Designing a minibinder against PulL

The target is PulL from Klebsiella pneumoniae, a component of the system that secretes the enzyme pullulanase. Its binding site combines a helical surface with the edge of a beta strand.

Target sequence: MINPRLQMQQHLQTLTRQAQHAPLVDRLSALQNILSETPGIRLRALSWDAAGNRLQLDIAAVSSQALEQFTQRAQPRFRVRPGDMITKPDGIEGQLTLEEKDG

Starting binder sequence: SSKITAKPYKTKNGMTFSVILPDDLDNVEMEIEEEEEDDDDEEEQKLYLFYFKLFIAVIKYFLKGEKITEELVEELIEEVEEELN

A model of the two together, with the target as the first chain:
Amino acid sequence: MINPRLQMQQHLQTLTRQAQHAPLVDRLSALQNILSETPGIRLRALSWDAAGNRLQLDIAAVSSQALEQFTQRAQPRFRVRPGDMITKPDGIEGQLTLEEKDG
Amino acid sequence: SSKITAKPYKTKNGMTFSVILPDDLDNVEMEIEEEEEDDDDEEEQKLYLFYFKLFIAVIKYFLKGEKITEELVEELIEEVEEELN
């Protein structure tokens, strides 16, 4: 017996594989690598914006050197847009937006 | 204990998913905020819920340091689809 729920499930599988998840996988994998190579960076929040192909990061960096290193390592893969930054005695907190370079 | 808070929302151009990560990732519980929208399109609503759950599942592996591969994501897709049925 075919029902609307099964038909929807098949539709979702097709759309997910072809339209939506491949950019997320590629971007998260790249971010994961950059974070692993940059000690002193902690990810506080992550937003995925599929329409704009953007990852919005709230981060905490132990020093300006750690933040700069993270940014430099992200630049080959992403267009890095710095947001508001707050300097604190124990480091720097703020937002970075990682945009896709392919326009 | 620490909690991951996740929130889906619809924009005019697509979907946005946000996750707030706790300071301590060793003992993390997932808390999902309920989406409060009038149901304009049941099929569209299911699509948003699917992508939200998939995003959450991928983020769990991301936080553990597991490699995010196409094979892993395909397995998570199947799990989320069963959860939604």
């Amino acid at each position: 017996m075919i029902n609307p729920r099964l038909q929807m499930q098949q539709h979702l599988q097709t759309l997910t594989r072809q339209a939506q998840h491949a950019p997320l996988v590629d971007r998260l994998s790249a971010l994961q690598n950059i974070l692993s190579e940059t000690p002193g960076i902690r990810l506080r929040a992550l937003s995925w914006d599929a329409a704009g192909n953007r990852l919005q990061l709230d981060i905490a960096a132990v020093s300006s050197q750690a933040l700069e290193q993270f940014t430099q390592r992200a630049q080959p893969r992403f267009r890095v847009r710095p947001g508001d930054m707050i300097t604190k005695p124990d480091g720097i907190e703020g937002q970075l937006t990682l945009e896709e370079k392919d326009g | 204990s620490s909690k991951i808070t996740a929130k889906p929302y619809k924009t005019k151009n697509g979907m946005t998913f946000s996750v707030i990560l706790p300071d301590d990732l060793d003992n993390v519980e997932m808390e999902i905020e309920e989406e409060e929208e009038d149901d304009d399109d049941e099929e569209e609503q299911k699509l948003y819920l699917f992508y939200f759950k998939l995003f959450i599942a991928v983020i769990k592996y991301f936080l553990k340091g597991e490699k995010i591969t196409e094979e892993l994501v395909e397995e998570l897709i199947e799990e989320v689809e069963e959860e939604l049925n």

Every structure and binding change here comes from computer prediction, with nothing measured at the bench.

The 85-residue binder pairs its second strand with the target's strand and rests its helices against the helical surface. Each variant is built on and compared with the best design so far, called the template. Target residues are always marked as such; all others are the binder's.

1. Problem: Loop residue I68 touches target V25, and its backbone hydrogen-bonds to target S29. Is predicted binding diminished in the I68->R variant? Solution: Yes, diminished, so the template stays. The variant cannot be placed reliably on the target. A long, charged side chain probably suits the neighboring valine poorly.

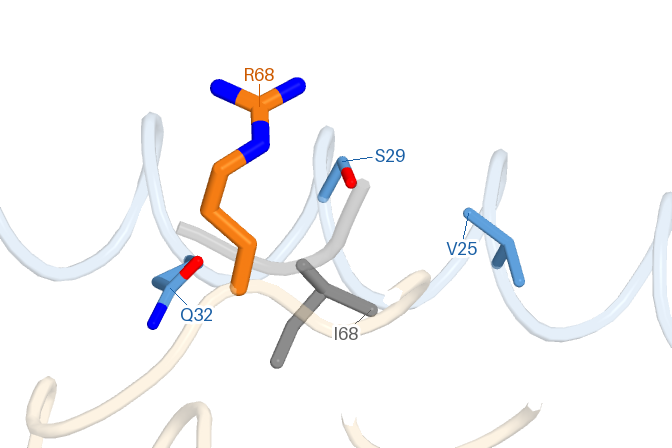
I68->R laid onto the earlier pose, with the old side chain gray, the new one orange and target V25, S29 and Q32 blue. The close-ups each come from a single predicted structure, whose polar contacts are dashed; a bond that most other predictions lack is treated as absent in the text.

2. Problem: F17, in the second strand, meets target W48 through packing and a backbone hydrogen bond, while I77, in the second helix, touches target H21. How does F17->L/I77->V change predicted affinity? Solution: It probably leaves it unchanged, and neither substitution is kept. Both smaller hydrophobic residues preserve these contacts, which may explain the tolerance.

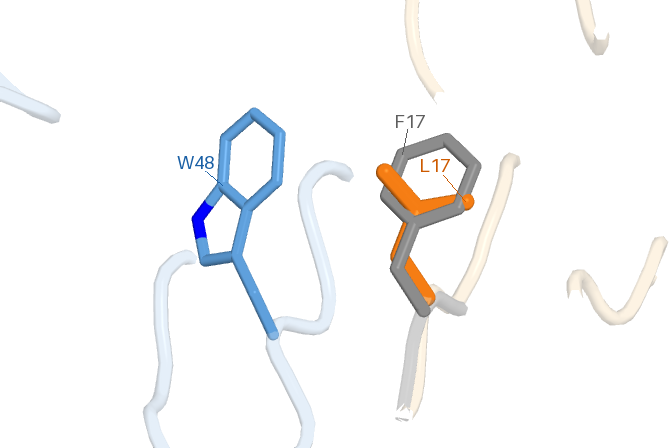
F17->L beside target W48, with the old binder laid onto the new pose.

3. Problem: In the loops, D23 forms a salt bridge with target R42, and T69 grazes target V25. Is D23->Y/T69->Y predicted to bind better than, worse than or the same as the template? Solution: About the same, and the template stands. Y69 remains peripheral, while Y23 lies against target R42, perhaps offsetting the lost charge pair.

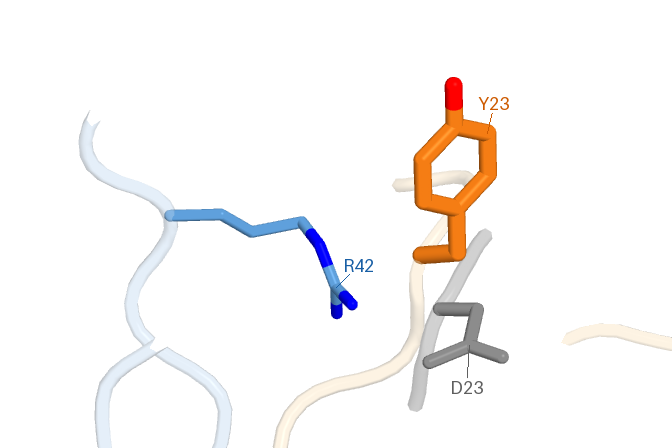
D23->Y beside target R42.

4. Problem: F62, in the first helix, contacts target L28, L31 and Q32, with a backbone hydrogen bond to the last. True or false: F62->I is predicted to bind less tightly than the template. Solution: True, so it is set aside. No dependable pose emerges, but isoleucine may fill less of the space the ring occupies in this template.

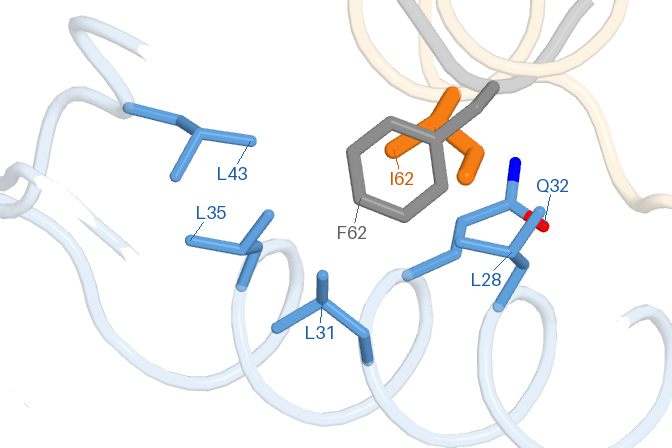
F62->I among target L28, L31, Q32, L35 and L43.

5. Problem: M15, in the second strand, pairs backbones with target A50, while V28, in the third, has no lasting target contact. Is predicted binding diminished in M15->P/V28->Y? Solution: No, it is enhanced, and this becomes the template. P15 keeps the backbone bond, and Y28 still lacks a steady partner. S18 gains packing against target S47, while F50 leaves target T16. Proline may stiffen the strand usefully, but either substitution could be responsible.

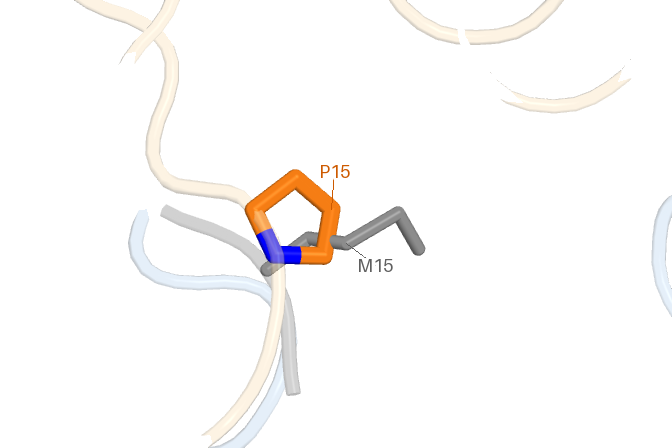
M15->P, with no target residue near enough to draw.

6. Problem: Y61, in the first helix, only brushes target Q32. How does Y61->F change modelled affinity? Solution: Probably very little, so Y61 stays. Phenylalanine makes the same marginal contact, suggesting that the hydroxyl contributes little.

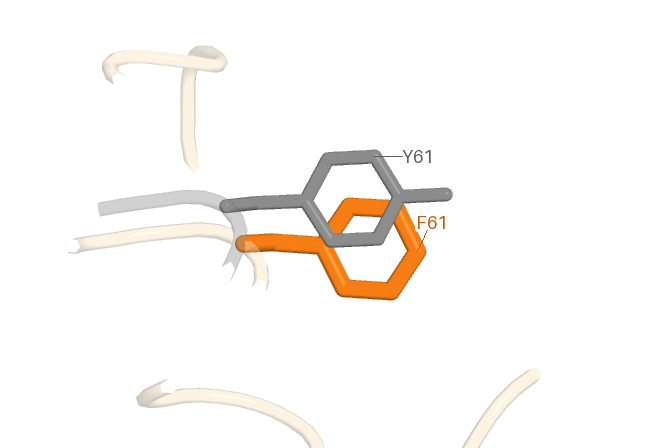
Y61->F, with no target residue close enough to show.

7. Problem: F62 now touches target L43 as well as target L28, L31 and Q32. Is predicted binding better, worse or the same with F62->H? Solution: Far worse, and the template is retained. The pose is uncertain, but a polar histidine ring is probably costly to bury among leucines.

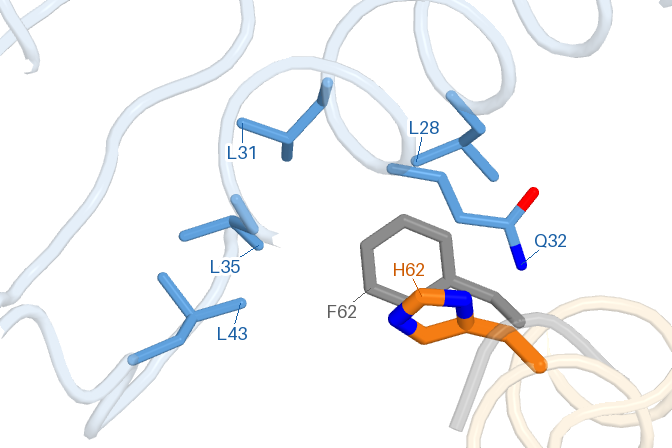
F62->H laid onto the earlier pose, near target L28, L31, Q32, L35 and L43.

8. Problem: T16, in the second strand, skims target S47, W48 and D49, while F62 sits against the target's leucines and Q32. True or false: T16->I/F62->I is expected to bind less tightly. Solution: False; it is predicted to bind more tightly and becomes the template. The pose shifts, with I16 against target D49 and I62 against target L28 and Q32. F55 trades target W48 for target L28, and I77 moves from target H21 to target T16. Since F62->I alone hurts the starting design, its effect probably depends on I16, the earlier substitutions or both.

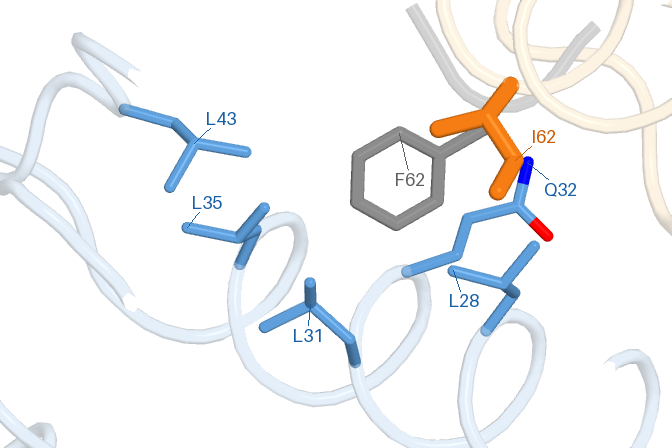
F62->I near target L28, L31, Q32, L35 and L43.

9. Problem: F55, in the first helix, rests on target L24 and L28. Is computed binding diminished in F55->I? Solution: Yes, greatly, so F55 stays. No reliable arrangement is found. Isoleucine is also hydrophobic, so the ring's size and flat shape probably matter.

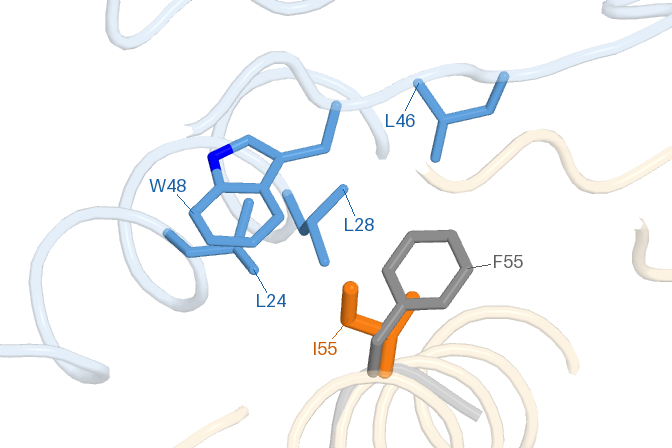
F55->I among target L24, L28, L46 and W48.

10. Problem: I62 contacts target L28 and Q32. How does I62->E change predicted affinity? Solution: It probably lowers it, and I62 is kept. In a shifted pose, glutamate touches both residues and adds a backbone hydrogen bond to target Q32. L54 reaches target L24, while I77 loses target A19. The cost of placing charge beside leucine may outweigh the added bond.

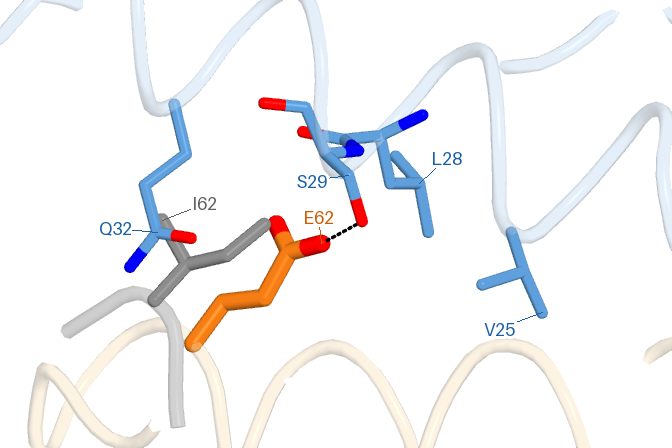
I62->E near target V25, L28, S29 and Q32.

11. Problem: Strand residues F17 and V19 pack and pair backbones with target W48 and L46, respectively. Is modelled binding better, worse or the same with F17->Y/V19->W? Solution: Far worse, and both are dropped. The variant has no trustworthy placement. Bulky tryptophan may disrupt strand pairing, although the added hydroxyl of tyrosine could also be responsible.

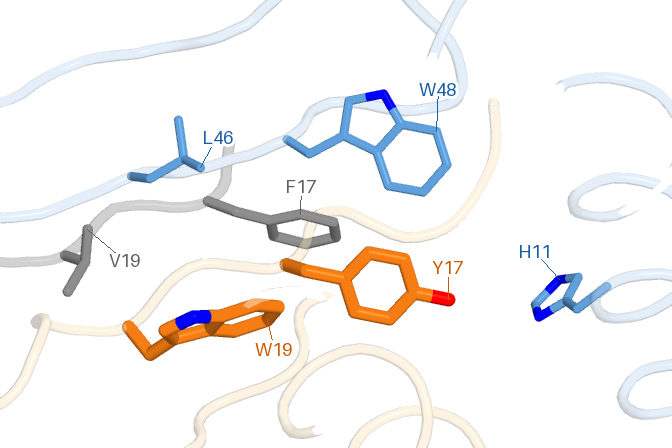
F17->Y/V19->W with target H11, L46 and W48.

12. Problem: Loop residue E66 hydrogen-bonds through its backbone to target Q32. True or false: E66->D is predicted to bind less tightly. Solution: False; predicted binding is roughly equal, and the template stays. D66 keeps the bond, I68 gains target Q32, and I59 loses target L28. A backbone interaction plausibly depends little on side-chain length.

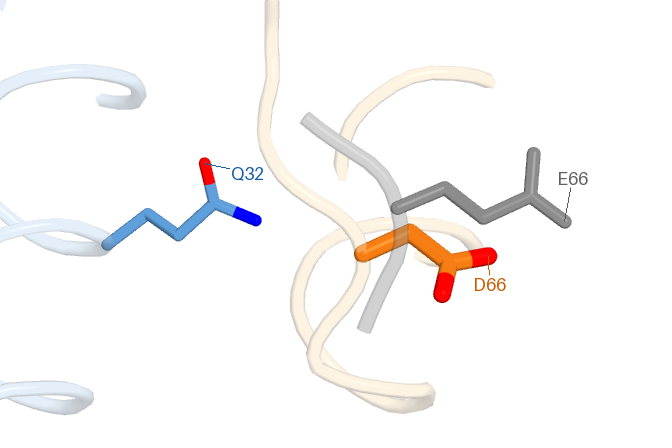
E66->D beside target Q32.

13. Problem: L21, in the second strand, lies against target L43 and R44, pairing backbones with the latter. Loop residue K67 grazes target Q32 and N33. Is predicted binding diminished in L21->D/K67->L? Solution: Yes, sharply, and the pair is discarded. No pose is convincing. Replacing hydrophobic packing with charge at position 21 is the likelier cause, though it is not tested alone.

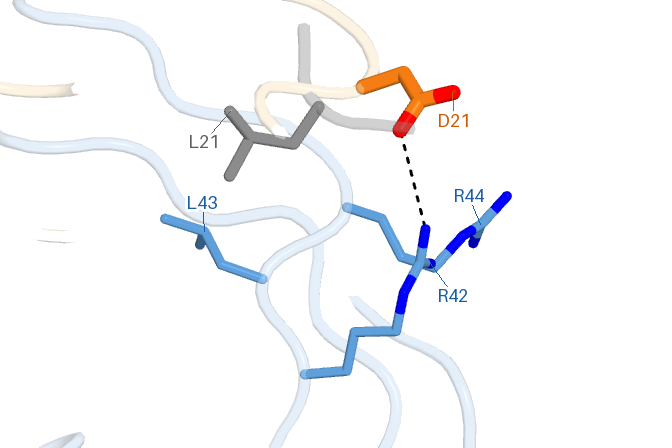
L21->D near target R42, L43 and R44.

14. Problem: P15 touches and hydrogen-bonds to target A50, while F55 covers target L24 and L28. How does P15->Y/F55->A change computed affinity? Solution: It probably lowers it greatly, so the template stands. The binder's placement is unresolved. Losing the F55 ring would fit the F55->I result, but removing proline may contribute.

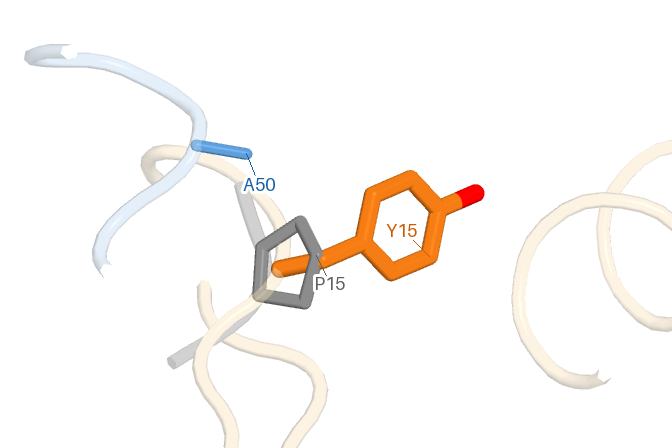
P15->Y beside target A50.

15. Problem: L21 still contacts target L43 and R44. Is predicted binding better, worse or the same with L21->I? Solution: Better, giving a new template. I21 retains the packing and backbone bond. Target Q32 gains a hydrogen bond from the G65 backbone and contact with I68, while I59 leaves target L28. Isoleucine branches close to the backbone and favors strands, which may steady the pairing.

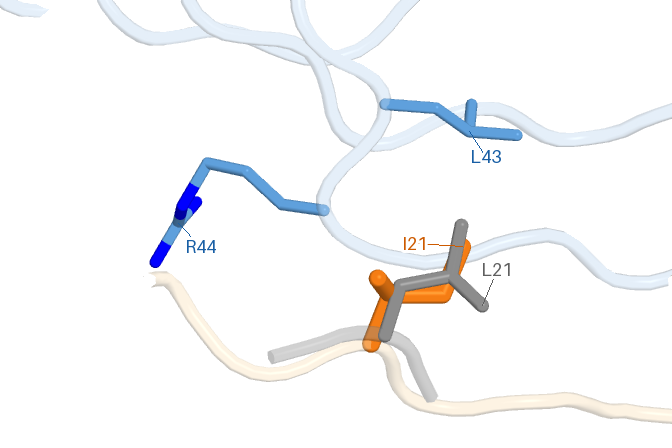
L21->I against target L43 and R44.

16. Problem: F55 meets target L24 and L28, and K67 lightly touches target Q32. True or false: F55->R/K67->V is predicted to bind less tightly. Solution: True, by a wide margin, and neither is kept. No credible pose results. Arginine among leucines is the probable culprit, although the loop substitution cannot be excluded.

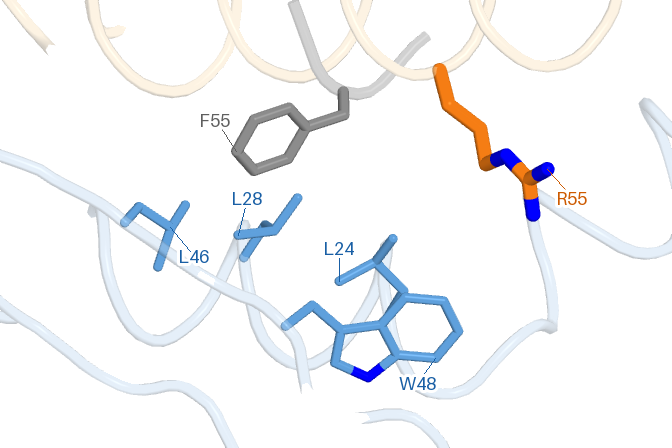
F55->R among target L24, L28, L46 and W48.

17. Problem: F55 remains against target L24 and L28. Is modelled binding diminished in F55->E? Solution: Yes, severely, and the template is unchanged. The complex cannot be modelled with confidence. Glutamate presumably both forfeits the ring's packing and brings charge to an oily surface.

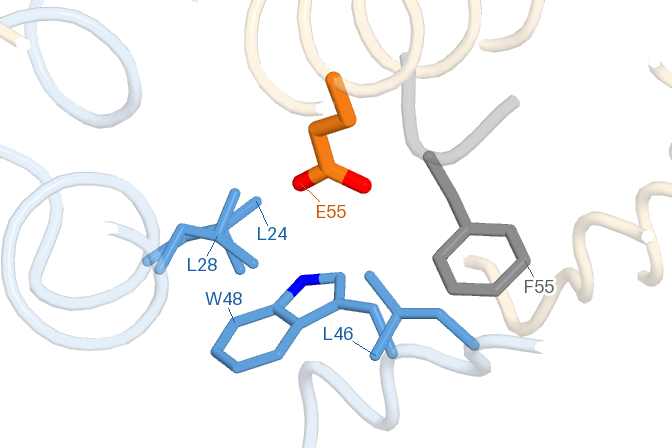
F55->E among target L24, L28, L46 and W48.

18. Problem: V58, in the first helix, touches target L28. How does V58->L change predicted affinity? Solution: It probably raises it, and the substitution is kept. L58 reaches both target V25 and L28, although L54 loses target V25. The longer side chain seems to fill the space between the helices more fully.

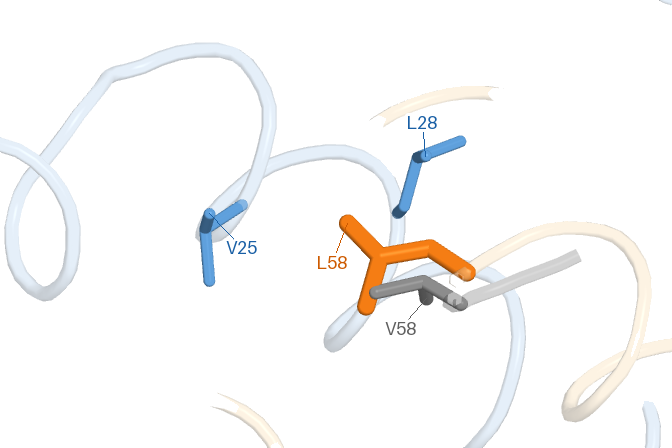
V58->L against target V25 and L28.

The best design carries M15->P/T16->I/L21->I/V28->Y/V58->L/F62->I. It has a confidently modelled interface and is predicted to bind far better than the start.

Final binder sequence: SSKITAKPYKTKNGPIFSVIIPDDLDNYEMEIEEEEEDDDDEEEQKLYLFYFKLFIALIKYILKGEKITEELVEELIEEVEEELN

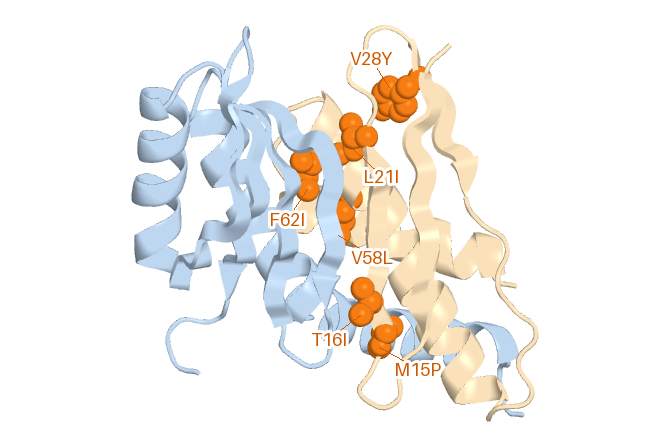
The final complex, with the target pale blue, the binder pale orange and side chains that differ from the start as orange spheres.

The predictions favor a binder that pairs a strand with PulL and covers the neighboring hydrophobic surface. P15, F17, V19 and I21 make backbone bonds to target A50, W48, L46 and R44, respectively. Nonpolar side chains suit this strand, with isoleucine preferred to leucine at 21. I16 adds contact with target D49, though neither it nor P15 is tested alone.

Against target L24, V25 and L28, the predictions favor phenylalanine at 55, leucine at 58 and hydrophobic residues at 62 and 68, with the choice at 62 apparently depending on context. Positions 61 and 66 tolerate conservative substitutions. The models argue against smaller or charged residues at 55, histidine or glutamate at 62 and arginine at 68. On the weaker evidence of paired substitutions, they also disfavor charge at 21 and added bulk at 17 and 19.